Designing a nanobody against a bacterial carrier domain-containing protein

The target is a bacterial carrier domain-containing protein, or possibly one domain of it. Its binding site is a helical surface with neighbouring loops, offering a hydrophobic patch, acidic side chains and a basic stretch. All structures and binding effects described here are computed rather than measured.

Target sequence: MDAPELDSYIRRKFAEHAEVPEDELFQSGVTLADVVGRSPRMTNSIDLMESFARTANSLRKDHGIRVRLPALPLDTPLTEVVALFLAECERQQPGAVA

Starting nanobody: QVQLVESGGGLAKPGGSLRLSCVATGTTGVIVLMGWYRQAPGKDRELVAEIPWVGETNYADSVKGRFTISRDDAKNAVYLQMSDLKSEDTAVYYCNIVTLDIDVDGVPRENYWGQGTRVTVSS

Predicted structure:
């Protein structure tokens, strides 16, 4: 799976687990705090972490990729978190870099 | 299984300091929240401080500016530095952690509590 396909997969799965449309999540300037406010399911950062954990679980199940999410402040842009997931995917899949 | 080992409680004078420690062992998931609660005699258990994996620390108003929560992710440990202690800080302090198990379908959320460590502030 190449990098654009992994990027699309990560974005789609996170939006699915967060129950927020993908096009609302990945607008310029959207932060983790904004995601919590926009999701009908989320009331706190633990609910946000659950969506990331489900995305990580999906990556492991579907592609054999194990992602660790570092500790992050709520003002972190959501696109930065996707980039961290993608970078970890690239580290574990040398062929994925090509 | 999961065990939370608390330490650092004891007797202090008003204006004194104590440092509480809690080390989690046997965890099978990702720790997403660590915190300290307290329960004074005859009162309900209340949040003192919490530190989420993602997001900002949170403190009860009664302890802001006096207590500092911190964590050591390599040790799965959480700490509470208590300064300028007051008699109303007298309570049993409980460590709490929340985990998510990313290797299990459904990603179950689990809540764990320590046995408590007593803090007494008296002149």
């Amino acid at each position: 799976m190449d990098a654009p396909e992994l990027d699309s997969y990560i974005r789609r799965k996170f939006a699915e687990h967060a129950e927020v449309p993908e096009d609302e999540l990945f607008q310029s300037g959207v932060t983790l705090a904004d995601v919590v406010g926009r999701s009908p399911r989320m009331t706190n950062s633990i609910d946000l972490m659950e969506s990331f954990a489900r995305t990580a679980n999906s990556l492991r199940k579907d592609h054999g990729i194990r992602v660790r999410l570092p500790a992050l402040p709520l003002d972190t842009p959501l696109t930065e978190v996707v980039a961290l997931f993608l970078a970890e995917c690239e580290r574990q899949q040398p062929g994925a870099v090509a | 299984q999961v065990q939370l080992v608390e330490s650092g409680g004891g007797l202090a004078k008003p204006g004194g300091s104590l440092r509480l420690s809690c080390v989690a062992t046997g965890t099978t998931g990702v720790i997403v929240l660590m915190g300290w609660y307290r329960q004074a005699p005859g009162k309900d258990r209340e949040l003192v401080a919490e530190i989420p994996w993602v997001g900002e620390t949170n403190y009860a108003d009664s302890v802001k500016g006096r207590f500092t929560i911190s964590r050591d992710d390599a040790k799965n440990a959480v700490y509470l530095q208590m300064s300028d202690l007051k008699s109303e800080d007298t309570a049993v302090y409980y460590c709490n952690i929340v985990t998510l198990d990313i290797d299990v379908d459904g990603v179950p959320r689990e809540n764990y509590w320590g046995q408590g460590t007593r803090v007494t502030v008296s002149s």

Numbering is sequential along each chain, with no antibody scheme applied. Initially, the binder's Val32 in CDR1, Trp53 and Val54 in CDR2, and Leu100 in CDR3 gather around target Met49. Further along CDR3, Asp103 and Asp105 meet the target's basic stretch, while Arg109 meets its acids. Every substitution is in the binder.

1. With Ile102→Gly/Asp103→Ser/Asp105→Gly, predicted binding weakens sharply. These CDR3 substitutions remove the side chain lying on target Ala53 and the acids paired with target Arg60, Lys61 and Arg66. No reliable pose emerges, but lost charge pairing and a floppier loop are plausible causes.

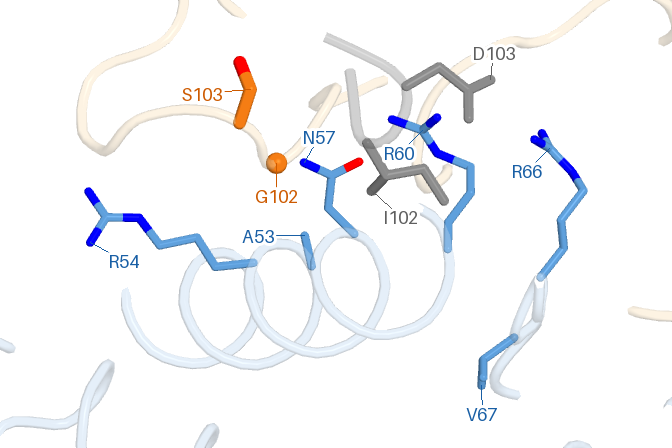
Ile102→Gly/Asp103→Ser near target Ala53, Asn57, Arg60 and Arg66, with old side chains gray, new ones orange and target residues blue. Throughout, dashed lines are the polar contacts of just the one model drawn; the text follows the consensus of the predictions, so the two can differ.

2. Leu100→Trp/Ile102→Leu/Gly106→Val appears to impair modelled binding severely. Binder Leu100 normally rests against target Met49, Glu50 and Ala53, where tryptophan may be too large. The variant cannot be placed with confidence, so crowding remains an inference.

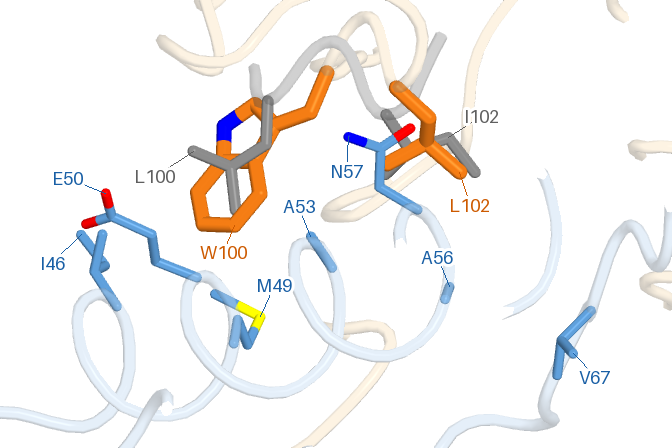
Leu100→Trp/Ile102→Leu beside target Met49, Glu50 and Ala53.

3. Computed binding after Val54→Asn/Gly55→Lys/Leu100→Tyr is weaker. Binder Val54 and Leu100 both offer aliphatic surface to target Met49. A polar amide and a bulky ring may suit that patch less well, although their placement is uncertain.

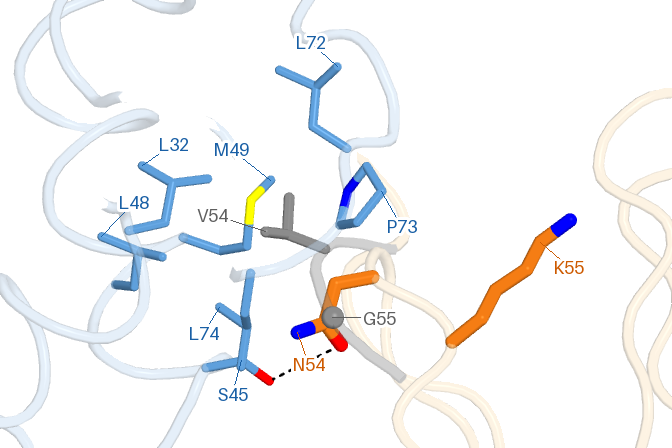
Val54→Asn/Gly55→Lys near target Ser45, Met49 and Leu74.

4. With Val32→Leu/Glu56→Leu/Gly106→Ile, expected binding drops steeply. Beforehand, binder Val32 fits against target Ile46 and Met49, and the binder backbone at Gly106 hydrogen-bonds to target Arg54. Larger side chains could disturb either spot, but there is no dependable complex to inspect.

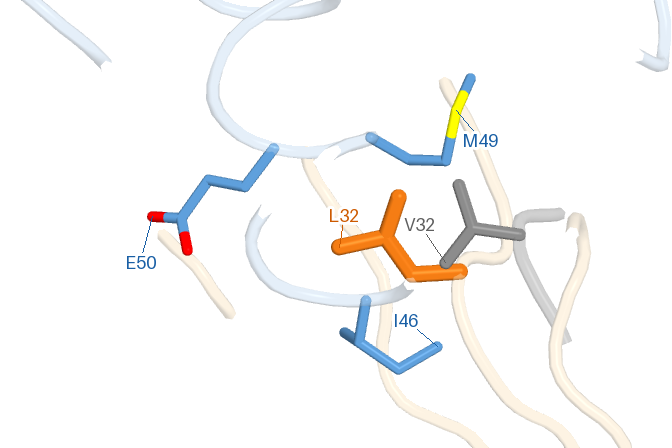
Val32→Leu beside target Ile46, Met49 and Glu50.

5. Leu33→Val/Val104→Ile/Asp105→His is predicted to impair binding greatly. Binder Leu33 and Val104 only graze the target, whereas Asp105 forms a salt bridge with target Lys61. Losing that charge is a reasonable suspect, though the new arrangement is unresolved.

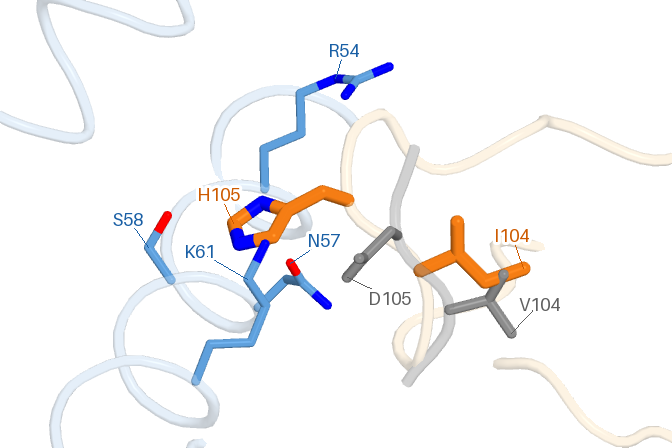
Val104→Ile/Asp105→His, laid onto the earlier design's pose, near target Asn57 and Lys61.

6. Predicted binding after Pro52→Phe/Ile102→Val/Val104→Ser is stronger. In CDR2, the proline hardly reaches the target, but phenylalanine lies against target Asn44 and Ile46, plausibly burying more hydrophobic surface. Binder Val102 keeps the isoleucine's contacts, and Ser104 adds a backbone hydrogen bond to target Asn57, although binder Val54 loses its bond to target Ser45. This becomes the best design so far.

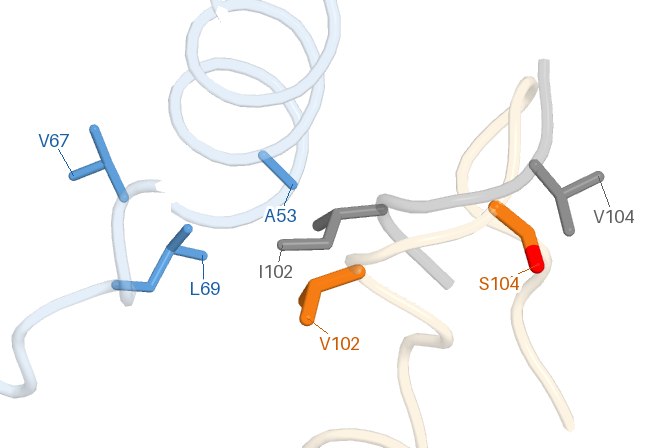
Ile102→Val/Val104→Ser with target Ala53, Val67 and Leu69.

7. With Asp103→Gly/Ser104→Thr/Arg109→Gly, modelled binding falls far below that of variant 6, and no trustworthy pose results. Binder Arg109 covers target Ile46 and pairs with target Asp47 and Glu50. Glycine can do neither and may also loosen CDR3.

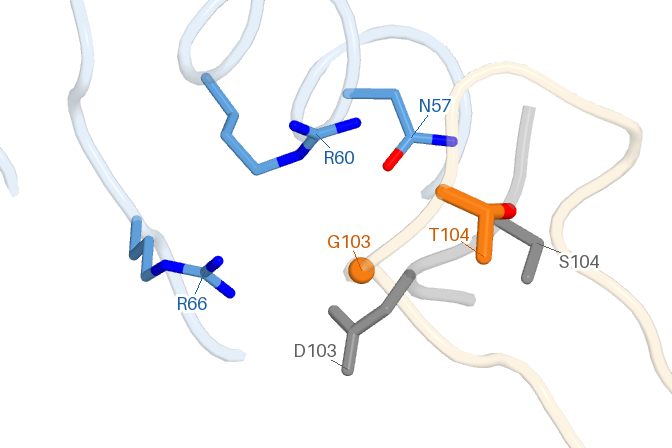
Asp103→Gly/Ser104→Thr near target Asn57, Arg60 and Arg66.

8. Val54→Thr/Val98→Ile/Gly106→Asp appears to improve computed binding. Binder Thr54 stays on target Leu74 but leaves target Ser45 and Met49. Its neighbour Trp53 trades contact with target Ala71 for target Ser45 and Leu48, and hydrogen-bonds to that serine's backbone. Contacts at binder positions 98 and 106 are unchanged, so a better-seated tryptophan may explain the gain. All three substitutions carry forward.

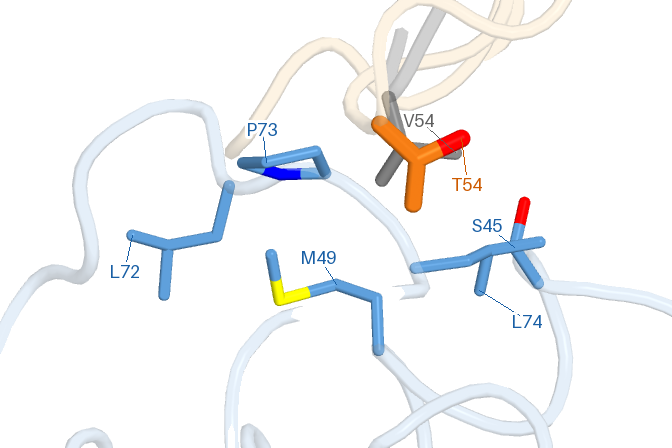
Val54→Thr among target Ser45, Met49 and Leu74.

9. Expected binding after Thr54→His/Leu100→Tyr/Asp106→Glu is much weaker. Binder His54 gains a hydrogen bond to target Ser45, but the tyrosine gives up leucine's contact with target Met49, and binder Val32 leaves target Ile46. The added bulk may disrupt the hydrophobic fit by more than the new contacts repay.

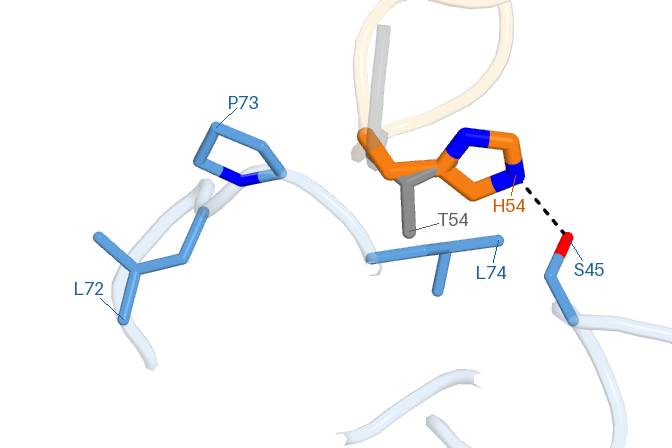
Thr54→His beside target Ser45 and Leu74.

10. With Leu33→Arg/Val102→Ala, predicted binding weakens. The CDR1 arginine still touches target Ile46, but brings charge to a hydrophobic spot, while the smaller alanine no longer reaches target Arg68. Binder Trp53 also shifts from target Ser45 and Leu72 toward Pro70 and Ala71. Any of these changes could contribute.

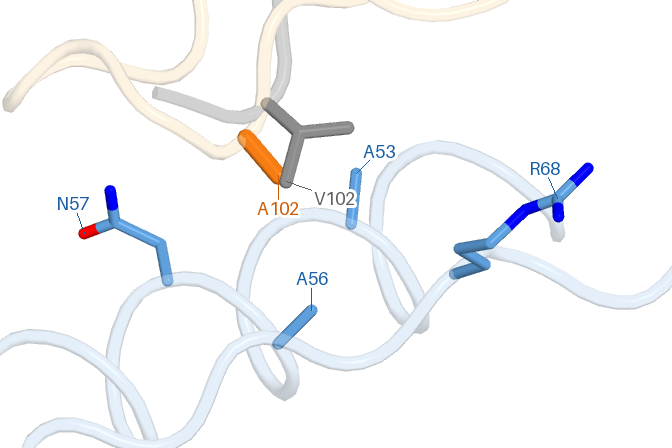
Val102→Ala near target Ala53, Asn57 and Arg68.

11. Asp106→Ala/Glu110→Tyr appears to improve modelled binding. Alanine preserves the backbone hydrogen bond to target Arg54, which needs no acidic side chain, and binder position 110 makes no lasting contact before or after. Binder Thr54 newly touches target Pro73, but the contacts do not clearly explain the gain. Both substitutions join the best design so far.

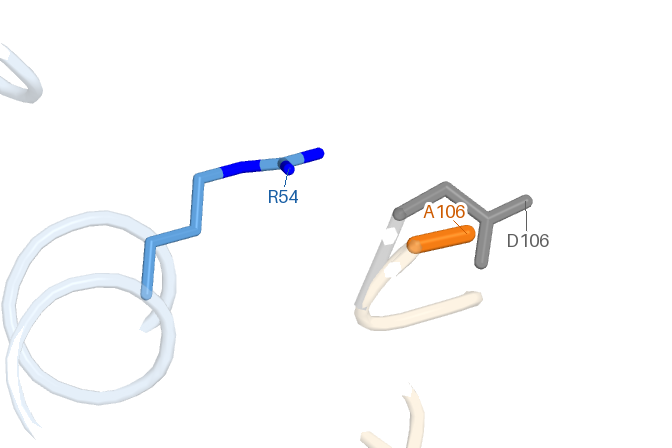
Asp106→Ala beside target Arg54.

12. Computed binding after Val32→Ile/Leu100→Tyr/Val107→His is far weaker. The original side chains together cover target Ile46, Met49, Glu50, Ala53 and Arg54. Each replacement is larger and may crowd this helical face, though no convincing pose is available to check.

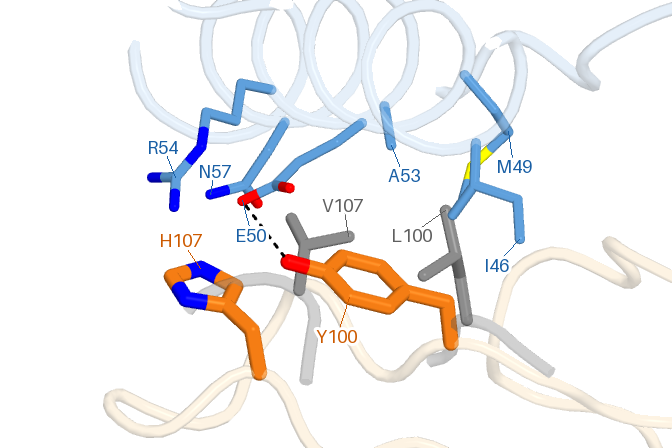
Leu100→Tyr/Val107→His along target Met49, Glu50, Ala53 and Arg54.

13. With Val32→His/Phe52→Leu/Arg109→Thr, predicted binding weakens greatly. All the replaced residues touch target Ile46, and threonine cannot reproduce the arginine's salt bridges to target Asp47 and Glu50. The new geometry is uncertain, but packing and charge pairing probably both suffer.

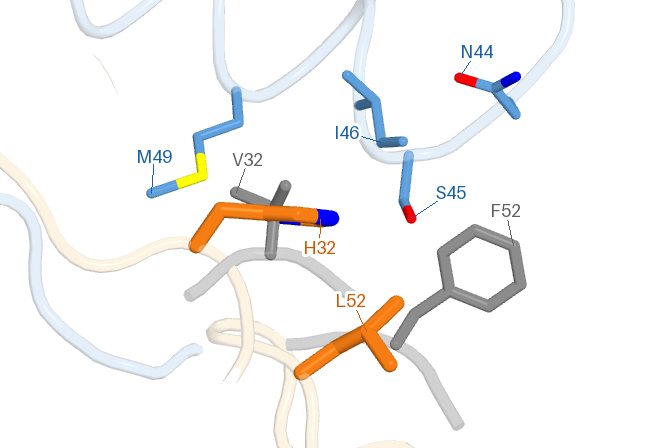
Val32→His/Phe52→Leu around target Asn44, Ile46 and Met49.

14. Leu33→Glu/Trp53→Phe/Asp103→Ile is expected to impair binding severely. Phenylalanine, smaller than tryptophan and lacking its ring NH, loses the hydrogen bond to target Ser45 and contact with target Leu48 and Leu72. Binder Ile103 keeps its backbone bond to target Arg60 but forfeits the salt bridges to target Arg66 and Arg68. Binder Glu33 only brushes target Ile46.

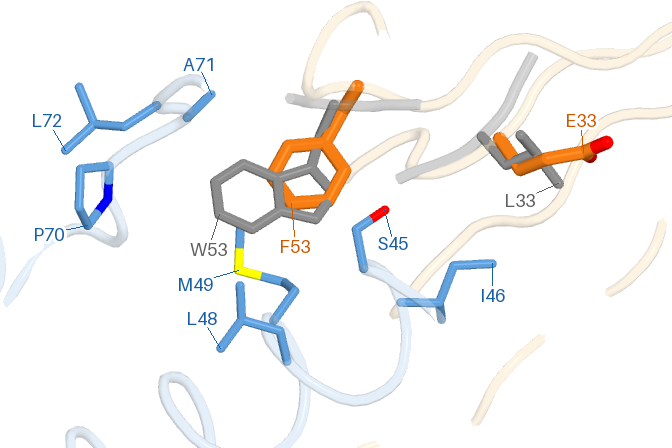
Leu33→Glu/Trp53→Phe near target Ser45, Ile46, Leu48 and Leu72.

15. Modelled binding after Phe52→Leu/Trp53→Tyr/Asp103→Glu is much weaker. Leucine loses target Asn44, and tyrosine misses target Ser45, Leu48 and Leu72. Glutamate retains the negative charge yet loses the salt bridges to target Arg66 and Arg68, suggesting that side-chain length matters too.

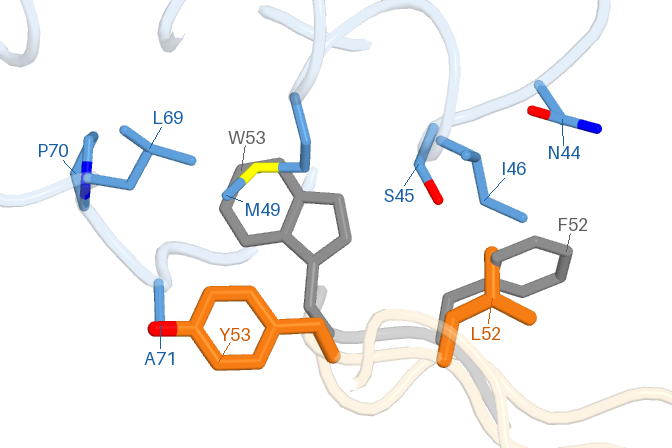
Phe52→Leu/Trp53→Tyr near target Asn44, Ile46, Met49 and Pro70.

16. With Gly55→Arg/Glu56→Lys/Val102→Leu, computed binding falls sharply. Binder Lys56 still touches target Leu74, and binder Leu102 still touches target Ala53, so the contacts leave the loss unexplained. CDR2 may need its glycine or tolerate added positive charge poorly.

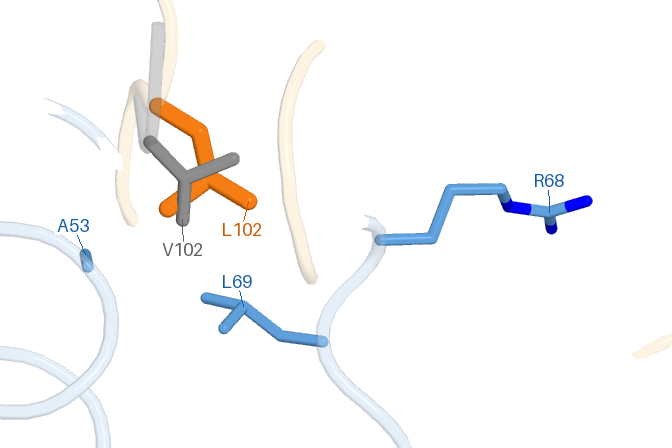
Val102→Leu beside target Ala53, Arg68 and Leu69.

17. Val102→Pro/Ala106→Asp/Asn111→Asp is predicted to impair binding. Proline exchanges packing against target Ala53 for a backbone hydrogen bond to target Asn57, and its ring may constrain CDR3 unfavourably. Neither new aspartate gains a salt bridge to the target.

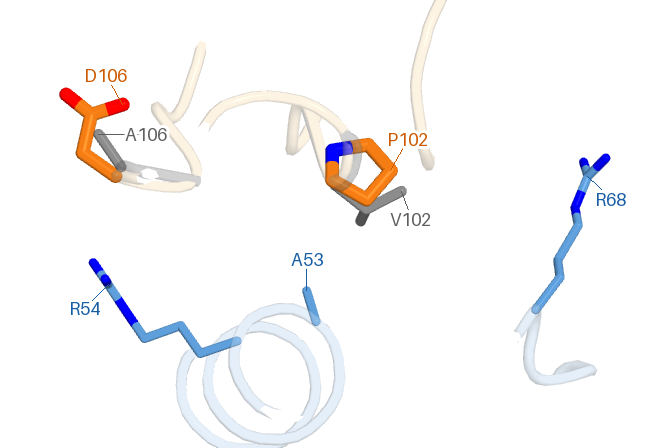
Val102→Pro/Ala106→Asp near target Ala53, Arg54 and Arg68.

18. Expected binding after Val30→Ile/Leu100→Ile/Asp105→Glu is weaker. Binder Ile30 gains packing against target Met49 and Leu69, and the glutamate preserves the aspartate's contacts. However, binder Ile100 loses target Ile46 and Glu50, suggesting that leucine's shape matters as well as its hydrophobicity.

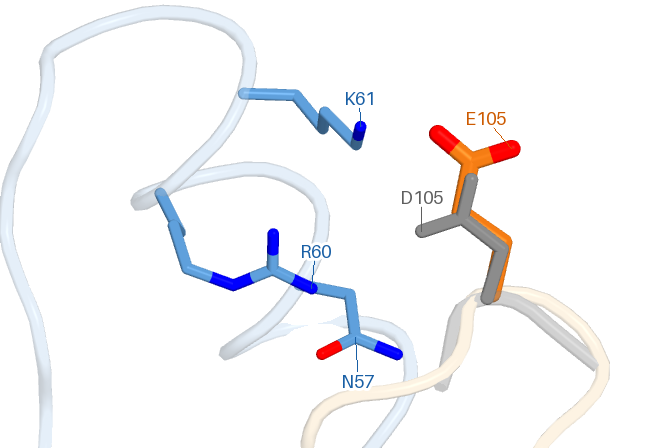
Asp105→Glu near target Asn57, Arg60 and Lys61.

The best design overall is variant 11, predicted to bind far better than the starting nanobody and modelled with a confident interface. It carries Pro52→Phe/Val54→Thr/Val98→Ile/Ile102→Val/Val104→Ser/Gly106→Ala/Glu110→Tyr.

Final sequence: QVQLVESGGGLAKPGGSLRLSCVATGTTGVIVLMGWYRQAPGKDRELVAEIFWTGETNYADSVKGRFTISRDDAKNAVYLQMSDLKSEDTAVYYCNIITLDVDSDAVPRYNYWGQGTRVTVSS

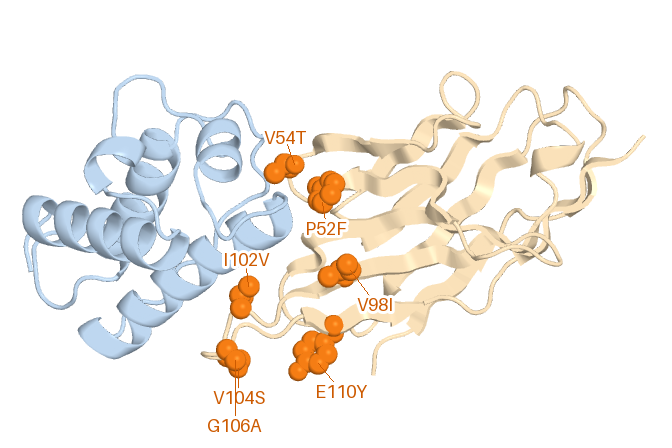
The final complex, with the target pale blue, the binder pale orange and side chains that differ from the start as orange spheres.

Because substitutions always come in groups here, the preferences of single positions are inferences. On the hydrophobic patch around target Ile46 and Met49, the predictions favor compact aliphatic side chains at binder Val32 and Leu100, alongside aromatic Phe52 and Trp53. The tryptophan supplies both broad packing and a hydrogen bond to the backbone of target Ser45. Modest side chains suit the edges, with binder Thr54 on target Pro73 and Leu74, and binder Val102 and Val107 on target Ala53.

In CDR3, the predictions favor matched charges: binder Asp103 for target Arg66 and Arg68, binder Asp105 for target Lys61, and binder Arg109 for target Asp47 and Glu50. The binder's small Ser104 and Ala106 contribute through backbone hydrogen bonds. The changes to avoid, by these predictions, are enlarging binder positions 32 or 100, charging position 33, shrinking Trp53 and removing the paired CDR3 charges.